# A Minibinder Against a Methionine Among Lysines

A methionine is the most distinctive residue of this site. It lies on a target helix lined with lysines, so a binder must offer it greasy side chains while offering the neighboring positive charges something acidic. The target is an SCP2 domain-containing protein from the Asgard group, and the binder is an 88-residue minibinder. Both the structures and the effects on binding described here were computed, and no experiment has tested them.

Target sequence: MAEMDEVMEILEAQKAKYTNQKVAKFFKTWSKKLQYHFTDIDEYYVIELVKGEPKPIVKEKLENPDIMYSMSTDTFIEMNTGQLSGFKAYQRKLLKIKATMPEIMKLQKLDKL

Starting binder sequence: MKLTEKEFAEQFAKILKQMKNDLIEQGFTEEELKEEVYDYMKTFAEIVGVEKDKLKVLEEMKKIVKNDPPLKKAAEELIKEIKKLENQ

Computed backbone of the complex, before any changes:
Amino acid sequence: MAEMDEVMEILEAQKAKYTNQKVAKFFKTWSKKLQYHFTDIDEYYVIELVKGEPKPIVKEKLENPDIMYSMSTDTFIEMNTGQLSGFKAYQRKLLKIKATMPEIMKLQKLDKL
Amino acid sequence: MKLTEKEFAEQFAKILKQMKNDLIEQGFTEEELKEEVYDYMKTFAEIVGVEKDKLKVLEEMKKIVKNDPPLKKAAEELIKEIKKLENQ
């Protein structure tokens, strides 16, 4: 179980990526709710995009998010500190993603920042 | 339900064609388009490689997109790169 201050700092950094000039153009058509489920603490957080613009992160469990990530807080930190790739986490079943294939492929643009 | 390599290639060719067309509508230059189409295809191959033989899927996709030069070129280049790496 990881420290939640670090988890939230990383989640805010993930949100901020959507405004990065290198990737923002890919997401301009996105109005979507992305839910993060941290399975070890059973907490849910949402990043909402409105035409590519991220809104403040809210702690909320949505009935029908557009995209859902599920992983432990430890996996989340490892993936975002260079210790574990997202593809490796998925292969090892440490990360579960509910999204369409076009969505997954586009989200990979964020990982290249 | 488990898709064959050919069925994966068919579905992903359709997806990649739409993603390419979206990039064109967004005003990407021809040079940017070549780079992003290749990157999407590489990302797709990494995802498929978790469950399937990515070279087989890419070879099938190359056949399906033979009349789409940006996608055909990307598939040819990626197949060559993967085969080169496997021989190291």
């Amino acid at each position: 179980m990881a420290e939640m201050d670090e988890v939230m700092e990383i989640l805010e950094a993930q949100k901020a990526k959507y405004t990065n000039q290198k990737v923002a153009k890919f997401f301009k058509t996105w109005s979507k709710k992305l839910q993060y489920h941290f399975t070890d603490i059973d907490e849910y957080y949402v990043i909402e995009l409105v035409k590519g613009e991220p809104k403040p992160i809210v702690k909320e469990k949505l009935e029908n998010p557009d995209i859902m990530y599920s992983m432990s807080t430890d996996t989340f930190i490892e993936m975002n500190t260079g210790q574990l790739s997202g593809f490796k986490a998925y292969q090892r079943k440490l990360l579960k993603i509910k999204a369409t294939m076009p969505e997954i492929m586009k989200l990979q643009k964020l990982d290249k920042l | 339900m488990k898709l064959t390599e050919k069925e994966f290639a068919e579905q992903f060719a359709k997806i990649l064609k739409q993603m390419k067309n979206d990039l064109i509508e967004q005003g990407f230059t021809e040079e940017e388009l070549k780079e992003e189409v290749y990157d999407y295809m590489k990302t797709f191959a990494e995802i498929v490689g978790v469950e399937k033989d990515k070279l087989k899927v890419l070879e099938e996709m190359k056949k399906i997109v033979k009349n789409d030069p940006p996608l055909k070129k990307a598939a040819e280049e990626l197949i060559k790169e993967i085969k080169k790496l496997e021989n190291q």

The methionine is the target's Met105. Around it lie Met101, Pro102, Lys106, Gln108, Lys109 and Lys112, with Phe87 on another helix. Nearby, Lys25 and Phe26 lead into a loop holding Lys28, Thr29 and Trp30. In the starting model, binder helices 1 and 2 covered this surface. Phe12, Ile15, Met19 and Leu23 supplied nonpolar contacts from helix 1, while helix 2 mixed Tyr40, Phe44 and Ile47 with the acids Glu32, Glu36 and Asp39. This design was the first current lead.

1. The first candidate combined two swaps, D22E on helix 1 and T43I on helix 2. The modelled interaction got stronger, and the candidate became the current lead. Residue 22 had no steady target contact before or after. Thr43 had rested against the target's Met105 and Gln108, and Ile43 kept both neighbors, although the binder's Phe44 lost its contact with Met105. Isoleucine is less polar than threonine, which may suit Met105 better, but the two swaps were not separated.

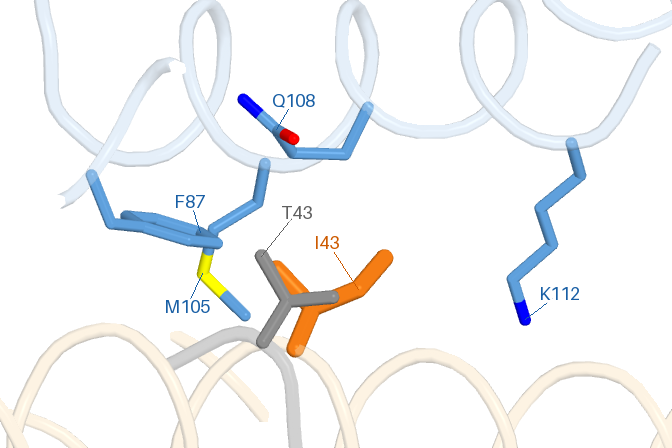
The T43I swap near the target's Phe87, Met105, Gln108 and Lys112, with the old side chain in gray, the new one in orange and target residues in blue. Only one of the repeated predictions is pictured each time, with dashes for its possible hydrogen bonds; the description keeps to bonds found in a majority of the models.

2. Next came a single swap on helix 1, I15N. The predicted interaction became far weaker, so the current lead stayed in place. Ile15 had been nestled against the target's Met101 and Pro102; with Asn15, the model found no reliable placement for the binder. A likely reason is polarity: asparagine's amide is a poor match for a nonpolar patch.

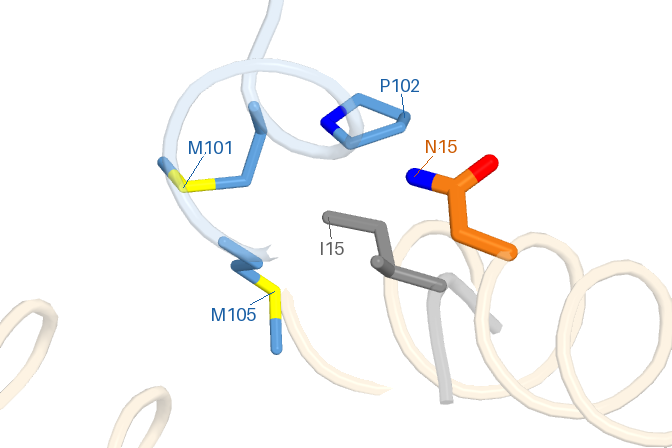
The I15N swap beside the target's Met101, Pro102 and Met105.

3. Another candidate paired Q26E, at the end of helix 1, with Y40F on helix 2. It was predicted to bind more weakly than the current lead and was set aside. Gln26 had made only marginal contact with the target's Lys25 and Thr29, and Glu26 did little more with Lys28 and Thr29. Phe40 kept Tyr40's contact with Lys109 and added Met105, while the binder's Phe12 lost Met105. These small exchanges do not clearly explain the drop, and neither swap can be blamed alone.

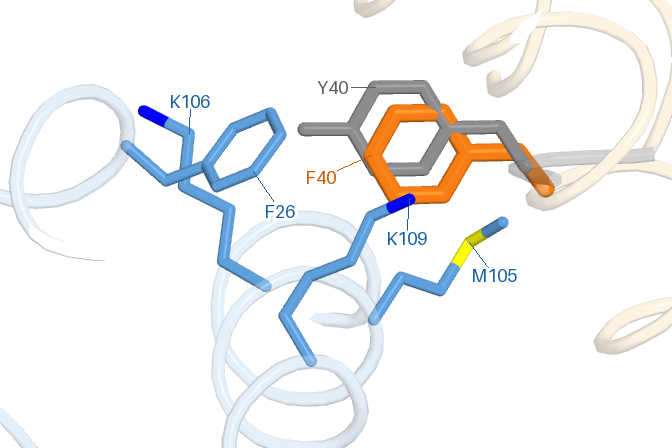
The Y40F swap near the target's Phe26, Met105, Lys106 and Lys109.

4. I15N and Q26E were then made together. Computed binding fell far below that of the current lead, which was retained. Ile15's contacts with the target's Met101 and Pro102 were lost along with any dependable pose, as was Gln26's slight touch on Lys25 and Thr29. Since I15N alone had given a similar result, the polar residue in a nonpolar patch probably accounts for much of the damage; the share due to Q26E is unknown.

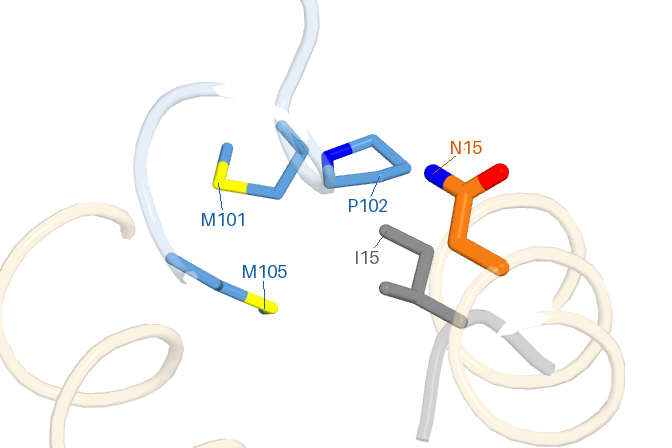
The I15N swap, here made together with Q26E, beside the target's Met101, Pro102 and Met105.

5. K80E reversed a charge on helix 4. The modelled interaction was essentially unchanged, and the current lead was kept. Neither Lys80 nor Glu80 had a steady target contact, so the new charge probably lay too far from the interface to matter much.

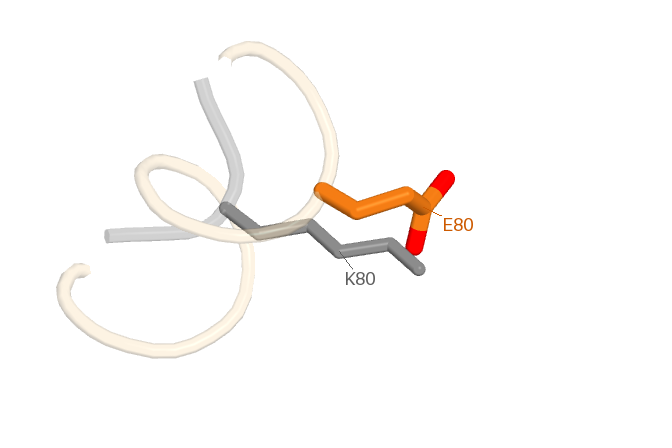
The K80E swap, with no target residue close enough to be drawn.

6. Two swaps on helix 2, D39K and E46Y, made up the following candidate. Its predicted interaction was far weaker, and the current lead held. Asp39 had formed salt bridges with the target's Lys109 and Lys112, and Glu46 had lain against Phe87. No trustworthy pose emerged for the pair. Lys39 would put a positive charge where the target is already positive, a plausible source of repulsion, though E46Y may have contributed.

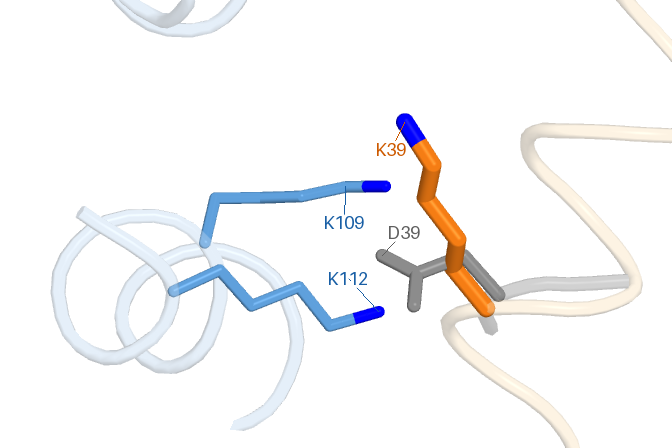
The D39K swap laid onto the earlier design's pose, near the target's Lys109 and Lys112.

7. At the same helix 2 position, E46R was tried alone. The computed interaction stayed about level, and the current lead was not replaced. Glu46 had leaned on the target's Phe87, and Arg46 did the same. Both side chains have a carbon-rich stretch that can lie against an aromatic ring, which may be why this reversal of charge cost so little.

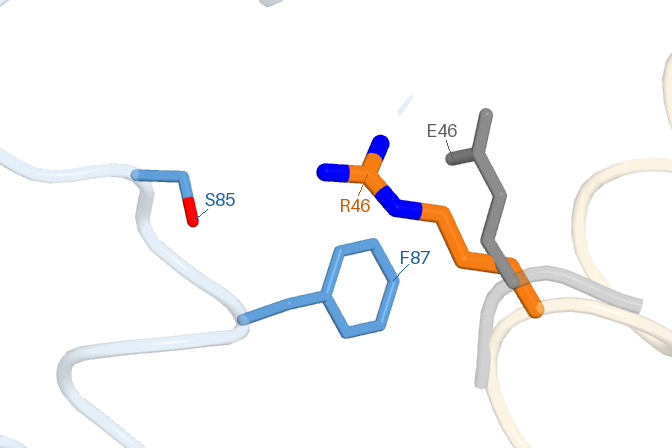
The E46R swap near the target's Ser85 and Phe87.

8. Q26E returned, this time with K54P on helix 3. The modelled interaction grew stronger, and this candidate became the current lead. Where Gln26 had only grazed the target, Glu26 now sat against Phe26, Lys28 and Thr29, formed a salt bridge with Lys106 and hydrogen-bonded to Thr29; its backbone also hydrogen-bonded to Lys28. Ile15 gained Met105, Gln18 gained Pro102 and Glu25 gained Thr29, while Phe12 lost Met101 and Val50 lost Gln91. Glutamate's negative charge plausibly suits Lys106, but K54P, which touched no target residue, may also have helped.

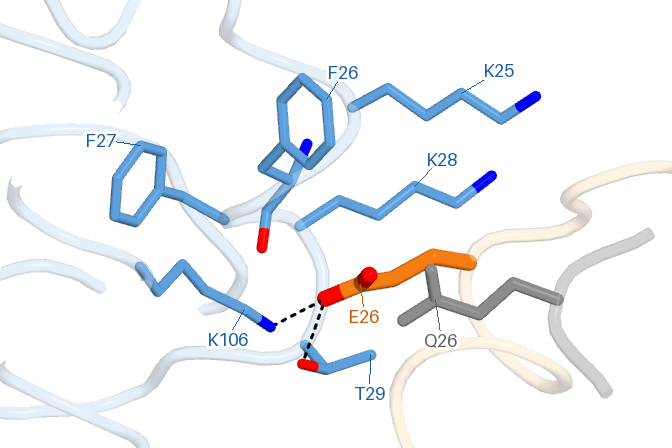
The Q26E swap among the target's Lys25, Phe26, Phe27, Lys28, Thr29 and Lys106.

9. M19F placed an aromatic ring in the middle of helix 1. Predicted binding became far weaker, leaving the current lead unchanged. Met19 had touched the target's Pro102; Phe19 touched Pro102, Met105 and Lys106. More contacts thus accompanied a much poorer result, which the contacts cannot explain. The bulkier, stiffer ring may simply have fitted badly.

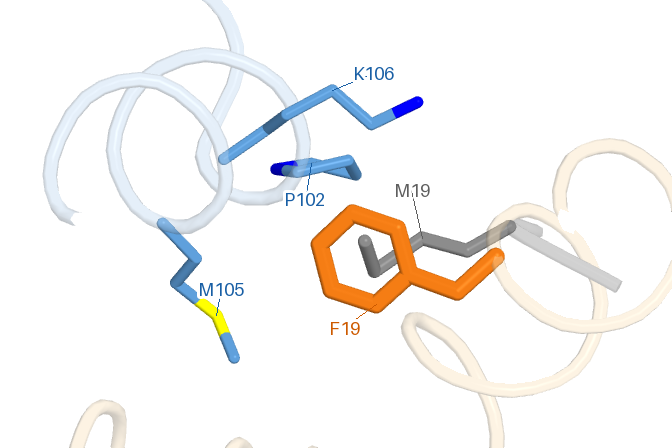
The M19F swap near the target's Pro102, Met105 and Lys106.

10. The next candidate joined E25D on helix 1 to F44H on helix 2. In the model its interaction was far weaker, and the current lead remained. Glu25 had rested on the target's Thr29 and Phe44 on Met105, but the new pair had no dependable pose. Histidine is more polar than phenylalanine and so probably a poorer partner for methionine; the shorter acid at 25 could also have mattered.

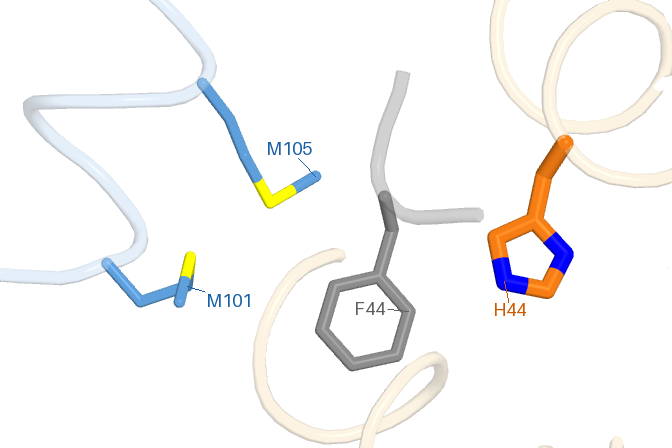
The F44H swap laid onto the earlier design's pose, near the target's Met101 and Met105.

11. F12L and E22Q, both on helix 1, were tested together. The expected interaction weakened greatly, so the current lead was kept. Phe12 had been in contact with the target's Met105. Glu22, with no steady partner when it first appeared, by now held a salt bridge with Lys106. Neither contact survived in a reliable model. Glutamine has no charge to pair with lysine, a likely handicap, but F12L also removed an aromatic ring.

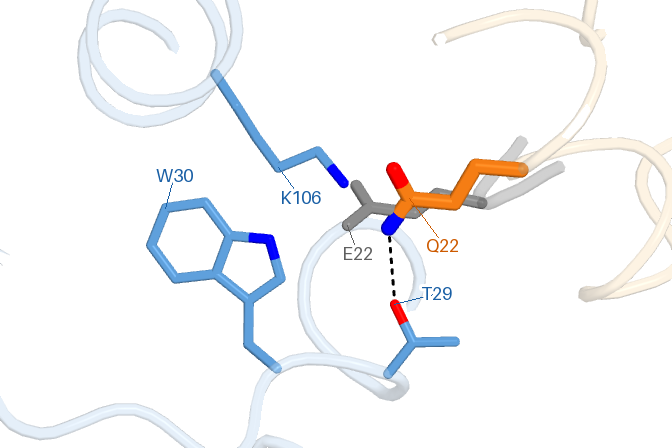
The E22Q swap near the target's Thr29, Trp30 and Lys106.

12. E25K on helix 1 was combined with Y40R on helix 2. By prediction, binding was far weaker than in the current lead, which stood. Glu25 had lain against the target's Thr29, and Tyr40 against Met105 and Lys109; the replacements yielded no convincing pose. Two added positive charges probably sit poorly beside so many target lysines, though the separate effects are unresolved.

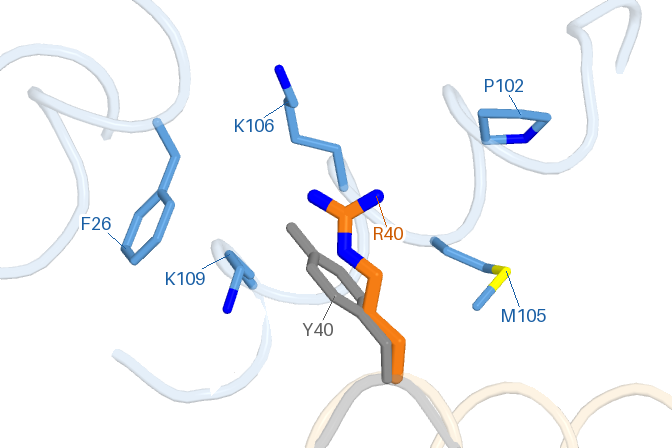
The Y40R swap near the target's Phe26, Pro102, Met105, Lys106 and Lys109.

13. D39P and F44W changed two helix 2 positions at once. The modelled interaction was again far weaker, and the current lead stayed. Asp39's salt bridges with the target's Lys109 and Lys112 disappeared, as did Phe44's contact with Met105, and no pose could be trusted. Proline removes the acid and tends to disrupt helices, which may explain part of the loss; tryptophan's larger size may explain some too.

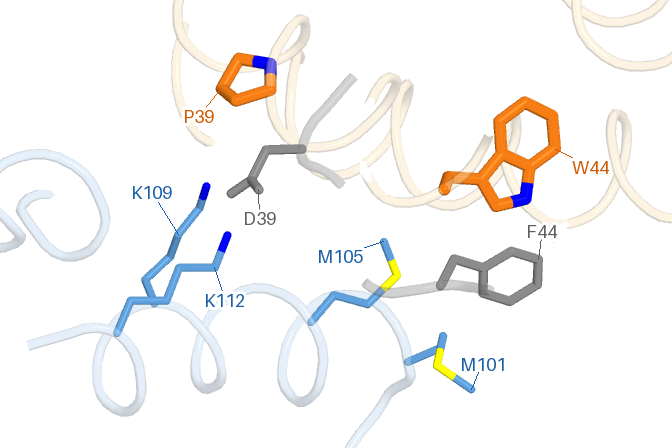
The D39P and F44W swaps laid onto the earlier design's pose, near the target's Met101, Met105, Lys109 and Lys112.

14. E22A and E26F replaced two acids on helix 1. Predicted binding dropped severely, and the current lead was retained. Glu22 had bridged to the target's Lys106. Glu26 had bridged to the same lysine, while also hydrogen-bonding to Thr29 and lying against Phe26 and Lys28. The new pair lacked a reliable pose. Losing both negative charges near Lys106 is the likely reason, without showing which loss mattered more.

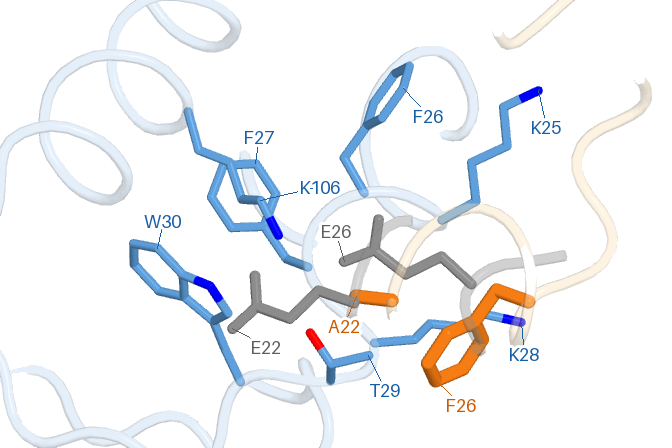
The E22A and E26F swaps among the target's Lys25, Phe26, Phe27, Lys28, Thr29, Trp30 and Lys106.

15. I15V made a small change on helix 1. The computed interaction was practically the same, so the current lead was not replaced. Ile15 and Val15 both met the target's Met101, Pro102 and Met105. Valine is slightly smaller but equally nonpolar, which probably explains the tolerance.

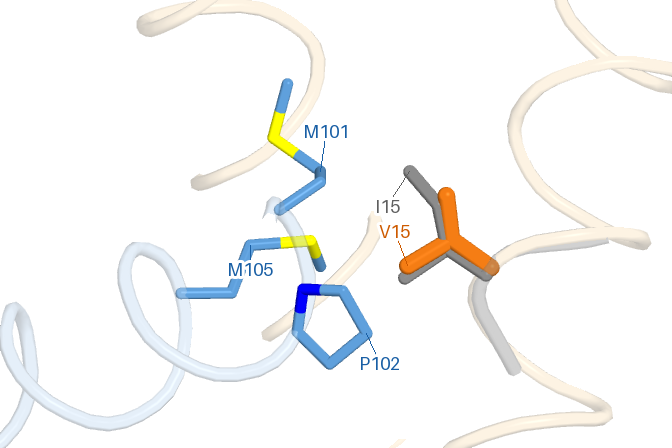
The I15V swap beside the target's Met101, Pro102 and Met105.

16. Y40F was now made alone on helix 2. The predicted interaction became stronger, and the candidate took over as the current lead. Tyr40 had touched the target's Met105 and Lys109; Phe40 kept both and added Phe26 and Lys106. Elsewhere, Met19 gained Lys106 and Glu46 gained a salt bridge with Lys112. Without its hydroxyl, the ring is less polar and may sit better beside Met105 and Phe26. The same swap had appeared earlier in a weaker pair, so its benefit may depend on the surrounding design.

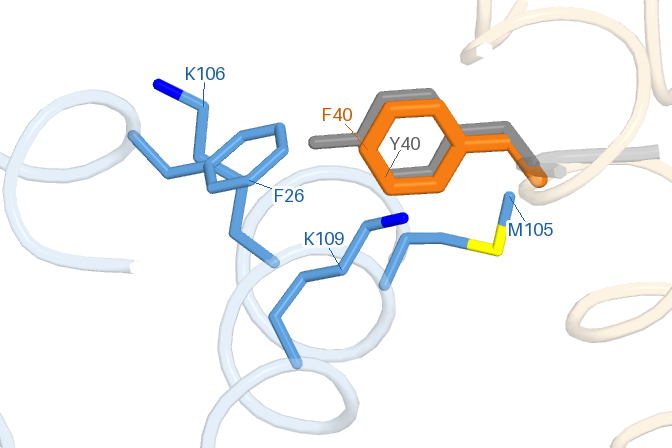
The Y40F swap near the target's Phe26, Met105, Lys106 and Lys109.

That candidate was the best overall. It carried D22E, Q26E, T43I, Y40F and K54P, and its modelled interaction was far stronger than the starting design's.

Final binder sequence: MKLTEKEFAEQFAKILKQMKNELIEEGFTEEELKEEVYDFMKIFAEIVGVEKDPLKVLEEMKKIVKNDPPLKKAAEELIKEIKKLENQ

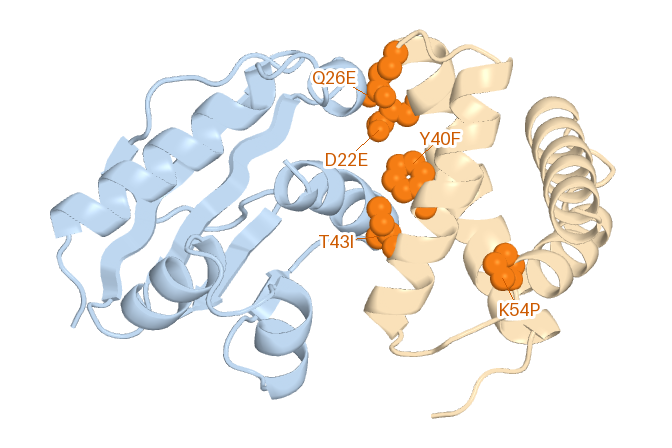
The whole final complex, with the target in pale blue, the binder in pale orange and the side chains that differ from the start shown as orange spheres.

What this target wants, according to the predictions, is a nonpolar core edged with acids. Around Met101, Pro102 and Met105, they favored isoleucine or valine at binder position 15, and asparagine there was costly. Methionine was preferred to phenylalanine at 19. Phenylalanine at 40 helped in the later design, and isoleucine at 43 arrived in a successful pair. Phe12 and Phe44 are best kept, although their replacements were tested only in pairs.

Toward the lysines, the predictions favored glutamate at 22 and 26, near Lys106, and aspartate at 39, near Lys109 and Lys112. Support for each comes from paired swaps, so it is suggestive rather than firm. Glu25 is also worth keeping, with the same doubt. Position 46 accepted glutamate or arginine equally in an earlier lead, before Glu46 gained its modelled bridge to Lys112. Leu23, Phe28, Glu32, Glu36 and Ile47 also made contacts in the final model, but were never varied.

The main things to avoid are polar groups in the methionine patch, added positive charge beside the lysines, and the assumption that a larger side chain or more contacts must mean stronger predicted binding.